Student: The target is a DUF6265 domain-containing protein, with this sequence: MKYIWIIFILIAGNSVSTYAQDTVKKGSFKDISFIEGNWKASMPEGRIIEAVWLAPAEDSMLGMMRMMNGKKTDLYEILAYELTEKGLVSLVKHFKPGLLGQEEINNPNQYLFVEAGKNYAIFQNISGDLRILYEKRSMGKFAIARGNQENGKWIFKDLFVFNKE

The starting nanobody is: QVQLQESGGGLVQAGGSLRLSCAASGSTKGILTMGWYRQAPGKEREFVAGILPERFTTYADSVKGRFTISRDNDTVYLQMNSLKPEDTAVYYCAADKFIDMEDFSGDAYWGQGTQVTVSS

Tutor: Every structure and binding outcome here is computed, not measured.

Student: What does K29S+G30S+I99E+E102G do to the binder in the first trial?

Tutor: By the model, it is far less likely to bind, so the starting design remains the reference. Originally, binder K29 lies against target E104, G30 shares a backbone hydrogen bond with target Q102, I99 touches target M67, and E102 has no steady partner. The variant cannot be placed reliably, and this trial alone cannot assign blame.

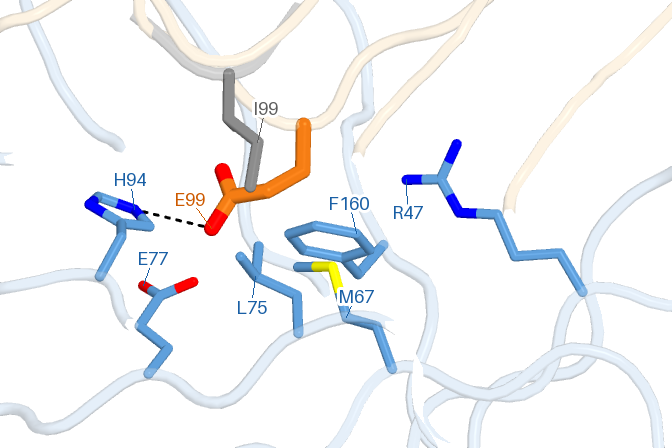
I99E among target R47, M67, L75, E77, H94 and F160, with the old side chain gray, the new one orange and target residues blue. Dashes in these pictures mark polar contacts in a single prediction; only those that persist from model to model count as bonds in the text.

Student: And G30S+P53G+I99Y+G106K?

Tutor: Predicted binding is far less likely, with no dependable pose. Besides changing binder G30 and I99, this removes the P53 ring resting on target L75 and K96, and puts lysine where G106 grazes target D129. Losing proline could loosen CDR2, but the effects cannot be separated.

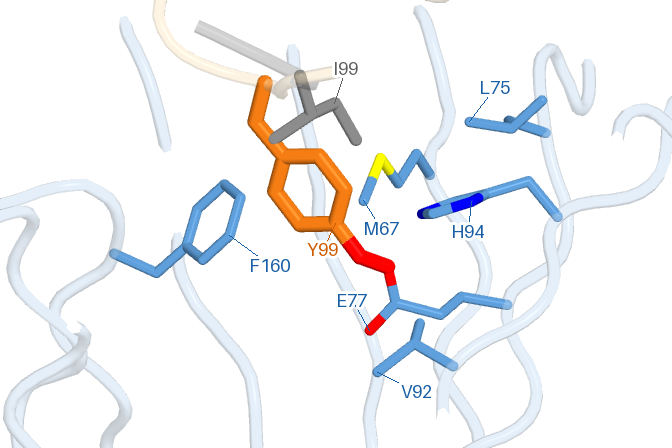
I99Y with target M67, L75, E77, V92, H94 and F160.

Student: What about K29L alone?

Tutor: The model makes it much less likely to bind. The CDR1 lysine lies against target E104, while the leucine variant has no trustworthy placement. Leucine offers neither charge nor side-chain hydrogen bonds, so it probably suits this acidic target loop poorly.

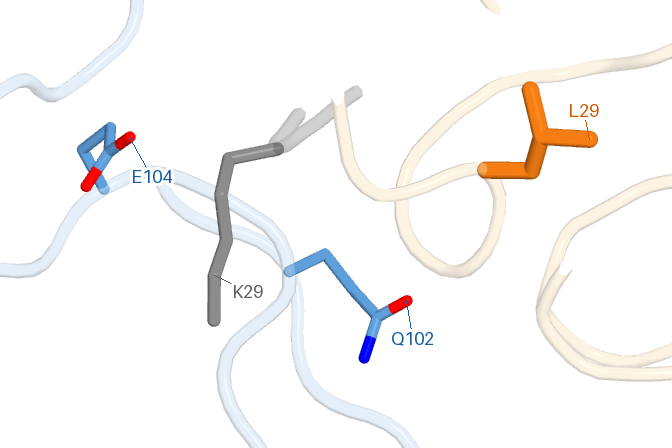
K29L laid onto the earlier design's pose, beside target Q102 and E104.

Student: How does S105W fare?

Tutor: It is less likely to bind, by the model. The CDR3 serine only brushes target R146, whereas tryptophan covers target R146, N148, I155 and K157. Binder D96 and D107 also gain salt bridges to target R146. However, binder K97 and D107 lose hydrogen bonds to target N109 and S127, respectively, and binder D100 leaves target L159. Accommodating the large ring may cost more than its new contacts provide.

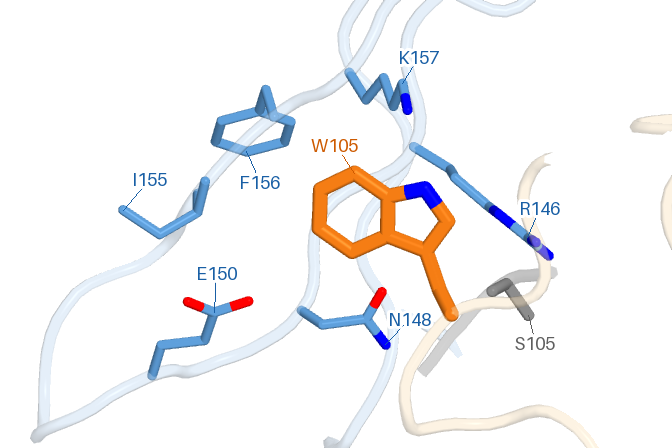
S105W near target R146, N148, I155 and K157, with the old binder laid onto the new pose.

Student: What happens with K29R?

Tutor: The predicted chance of binding is about the same, and the reference keeps lysine. Arginine preserves the contact with target E104 and adds a hydrogen bond to the backbone of target E103. Set beside K29L, this suggests that a long, positive side chain is what matters here.

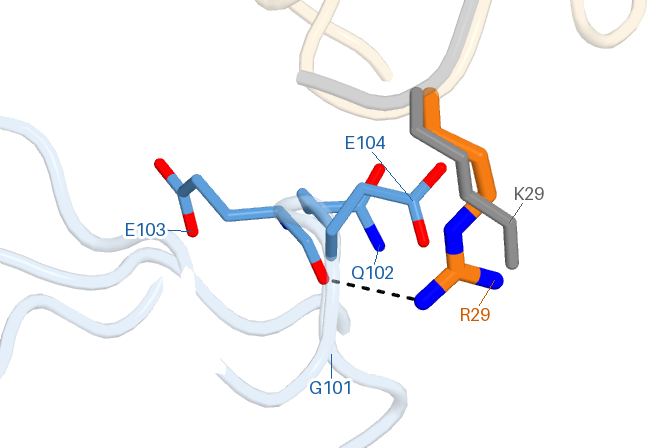
K29R beside target G101, Q102, E103 and E104.

Student: And the substitution F98W?

Tutor: Binding becomes far less likely in the model. Binder F98, in CDR3, nestles among target L130, I132, R146 and L159, a largely hydrophobic patch on the strands. With tryptophan, no convincing pose emerges. The patch may fit a phenyl ring too closely to accept the larger indole.

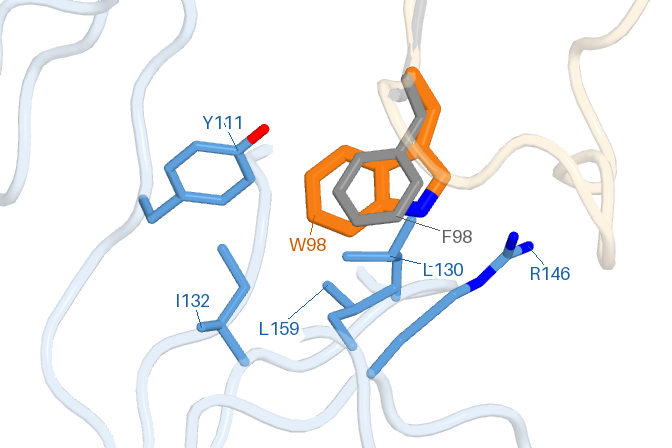
F98W among target Y111, L130, I132, R146 and L159.

Student: What comes of M101Y?

Tutor: This variant is predicted to be less likely to bind. Methionine hardly reaches target R47, while tyrosine lies against target M43, R47 and F160, and binder D100 gains packing with target R146. Meanwhile, binder F56 loses target M68, and binder D107 loses its hydrogen bond to target S127. Those losses may contribute, but the contacts give no clear explanation.

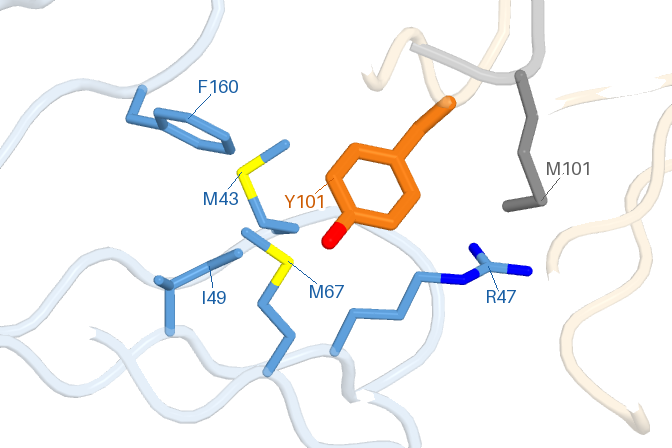
M101Y near target M43, R47 and F160, with the old binder laid onto the new pose.

Student: How about L32F+P53A+D103G+S105D?

Tutor: It is far less likely to bind, by the model, and has no reliable pose. In the reference, binder L32 sits against target H94 and Q102, P53 meets target L75 and K96, and D103 hydrogen-bonds through its backbone to target R146, which binder S105 skims. Crowding at position 32 or looser loops could be responsible, but neither is isolated.

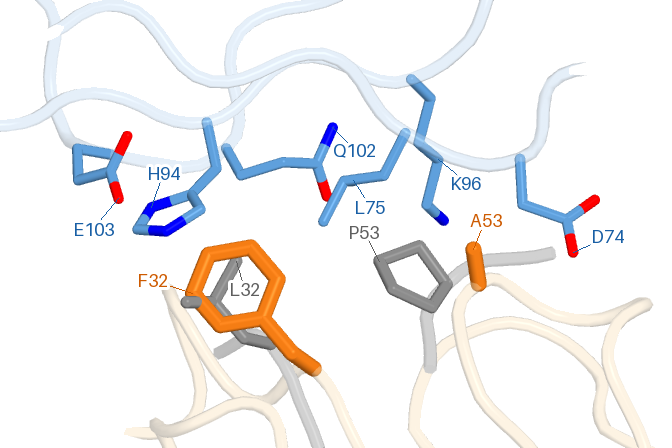
L32F and P53A with target D74, L75, H94, K96, Q102 and E103.

Student: What does G30S do by itself?

Tutor: That alone makes predicted binding far less likely. Glycine pairs its backbone with that of target Q102, and the serine variant cannot be placed with confidence. The pairing may need glycine's small size or its unusual backbone angles. This substitution could be enough to account for the first two trials, although their other changes may also hurt.

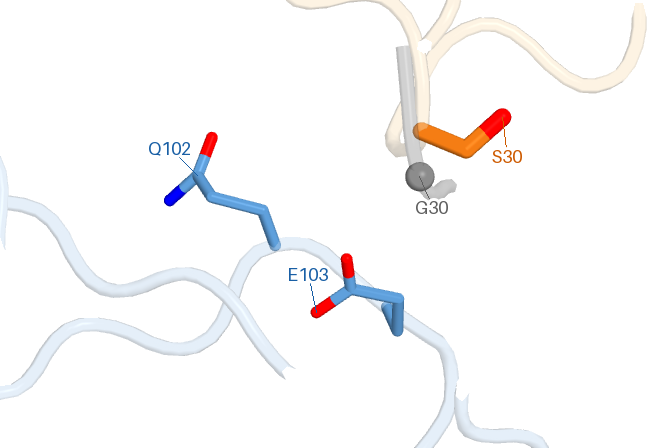
G30S beside target Q102 and E103.

Student: And L32D?

Tutor: The model finds it much less likely to bind and settles on no pose. Leucine supplies a nonpolar surface against target H94 and Q102. Aspartate is shorter and charged, so it probably gives up that packing while being costly to shield from water.

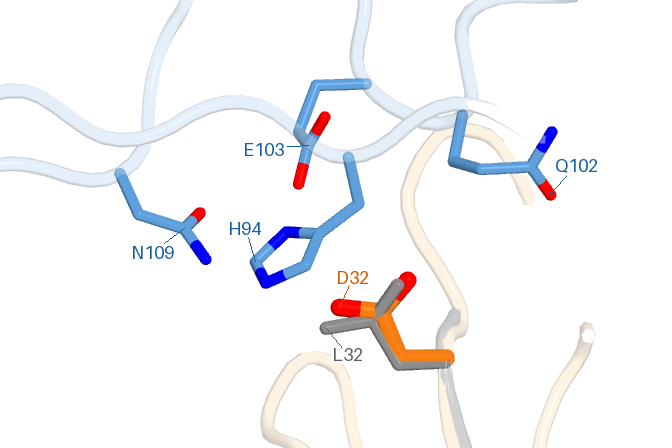
L32D laid onto the earlier design's pose, near target H94, Q102, E103 and N109.

Student: What is the result of E54I+F56Y+I99T+D103H?

Tutor: Binding is far less likely, according to the model. The substitutions remove the charge that binder E54 pairs with target K96, and add a hydroxyl to F56, which lies against target R47, M68 and D74. They also make binder I99 more polar near target M67 and replace binder D103 beside target R146. Without a credible pose, the cause remains open.

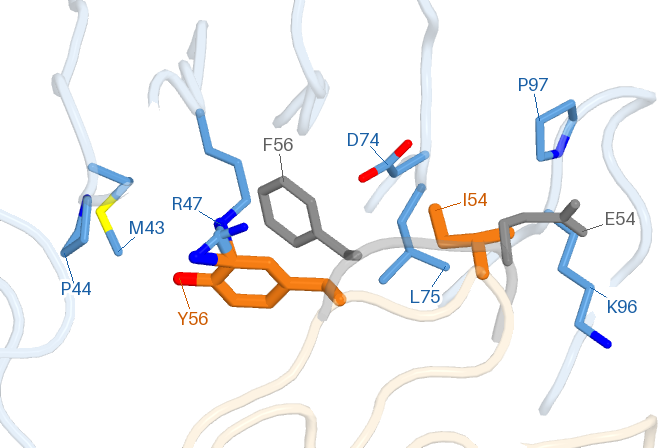
F56Y and E54I with target M43, P44, R47, D74, L75, K96 and P97.

Student: How does E54G+F56I+D103E+S105A compare with the reference?

Tutor: It is about as likely to bind, by the model, and is not carried forward. Binder G54 loses the salt bridge to target K96, while I56 still meets target R47 and D74, exchanging target M68 for M67. Binder E103 keeps the backbone bond to target R146 and adds a hydrogen bond to target N148 and a salt bridge to target K157, though it approaches the like charge of target E150. Binder A105 stays marginal. Gains and losses plausibly cancel.

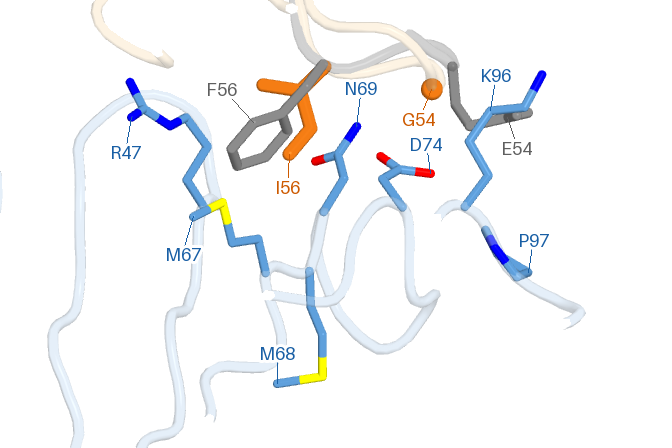
F56I and E54G with target R47, M67, M68, N69, D74, K96 and P97.

Student: What about P53N?

Tutor: The model finds it more likely to bind, and it becomes the reference. Proline rests on target L75 and K96, whereas asparagine hydrogen-bonds to target Q102. Its amide, or a less constrained backbone, may suit this partly polar surface. Binder E54 loses its contact with target D74 and its salt bridge to target K96, again suggesting that this bridge is dispensable.

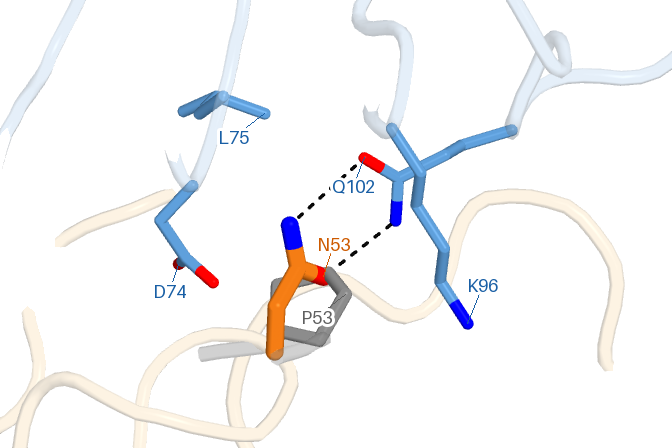
P53N among target D74, L75, K96 and Q102.

Student: With N53 in the binder, what does L32M+F56P+I99L+D107R do?

Tutor: The modelled likelihood of binding hardly moves, so the reference stands. Binder M32 keeps target H94 and trades target Q102 for L75. Proline at 56 retains only target D74 from phenylalanine's broad contacts, and L99 keeps target F160 but loses target L75. Binder R107 replaces hydrogen bonds and a like-charge encounter with a salt bridge to target D129, also touching target L130. That charge match may offset the lost packing.

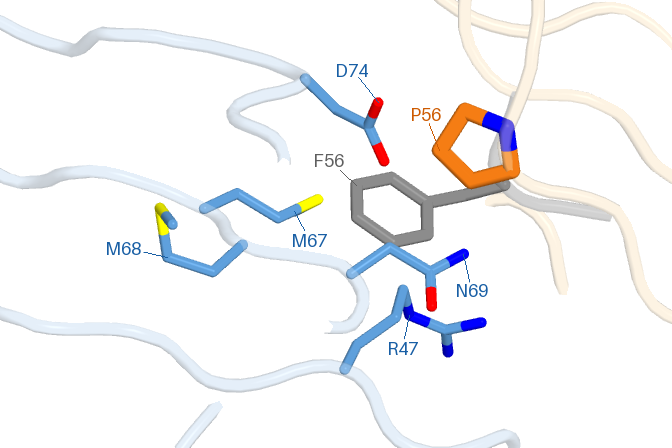
F56P with target R47, M67, M68, N69 and D74.

Student: And R55G+T58N+M101P+E102D?

Tutor: This design is far less likely to bind, by the model. Binder G55 swaps arginine's packing against target D74 for backbone hydrogen bonds to target N69 and D74. Binder P101 meets target L159, D102 gains a salt bridge to target K157, and position 58 still lacks a steady partner. Binder N53 switches from target Q102 to D74, while L32 loses target Q102 and K97 loses its bond to target N109. These contacts do not explain so large a drop, though glycine and proline may disturb the loops' preferred shapes.

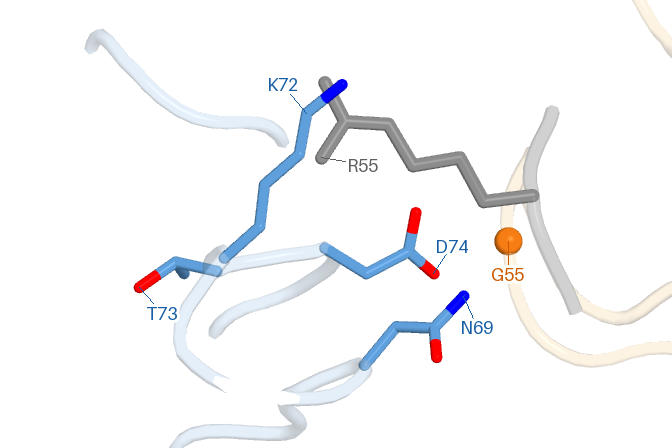
R55G beside target N69, K72, T73 and D74.

Student: What happens with T58N+K97R+M101L+S105T?

Tutor: Predicted binding becomes more likely, and these substitutions join P53N in the reference. Binder N58 rests against target R47, where threonine has no steady contact. Binder R97 loses the backbone bond to target N109, while L101 and T105 remain at the fringe. Binder N53 leaves target Q102 to hydrogen-bond with both the backbone and side chain of target D74. A better seated CDR2 may help, but the previous trial also has T58N and that switch, so neither can simply take the credit.

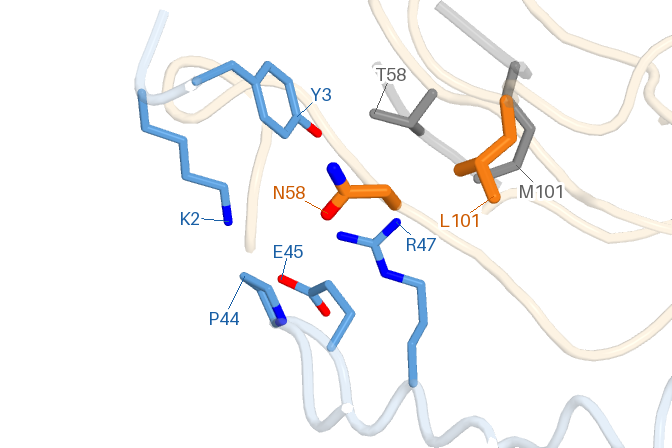
T58N and M101L with target K2, Y3, P44, E45 and R47.

Student: How does L101Y fare on that reference?

Tutor: It is about equally likely to bind, by the model, so leucine stays. Leucine grazes target R47, and tyrosine only skims target M43 and R47. Binder T57, R97 and F104 gain hydrogen bonds to target R47, N109 and R146, respectively, while binder F56 and N58 lose contacts. Since tyrosine does worse than methionine in the starting design, its effect seems to depend on its surroundings and what it replaces.

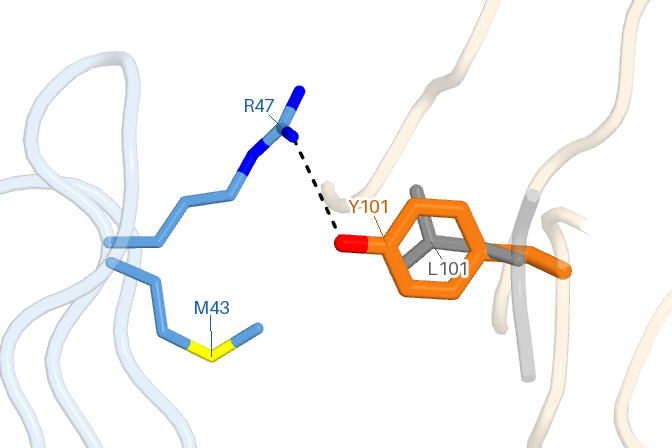
L101Y beside target M43 and R47.

Student: Which design comes out best overall?

Tutor: P53N+T58N+K97R+M101L+S105T, which the model makes far more likely to bind than the start, with moderate confidence in its interface. Its sequence is: QVQLQESGGGLVQAGGSLRLSCAASGSTKGILTMGWYRQAPGKEREFVAGILNERFTNYADSVKGRFTISRDNDTVYLQMNSLKPEDTAVYYCAADRFIDLEDFTGDAYWGQGTQVTVSS

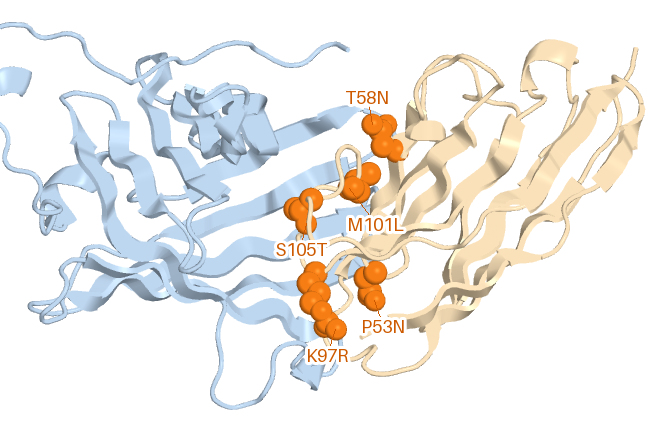
The final complex, with the target pale blue, the binder pale orange and side chains that differ from the start as orange spheres.

Student: What does this target want from a binder?

Tutor: In CDR1, the predictions favor lysine or arginine at 29 near the target's acidic loop, glycine at 30 for backbone pairing with target Q102, and a nonpolar side chain such as leucine at 32 against target H94. In CDR2, they favor asparagine at 53, which ends up bonded to target D74. Binder F56 packs broadly nearby, although isoleucine and proline are tolerated in combinations.

In CDR3, they favor phenylalanine at 98 against target L130, I132 and L159. An aliphatic residue at 99 and the salt bridge from binder D100 to target R146 accompany it, though neither is tested alone. The predictions argue against leucine at 29, serine at 30, aspartate at 32, and tryptophan at 98 or 105. Extra contact from a larger ring does not by itself make predicted binding more likely.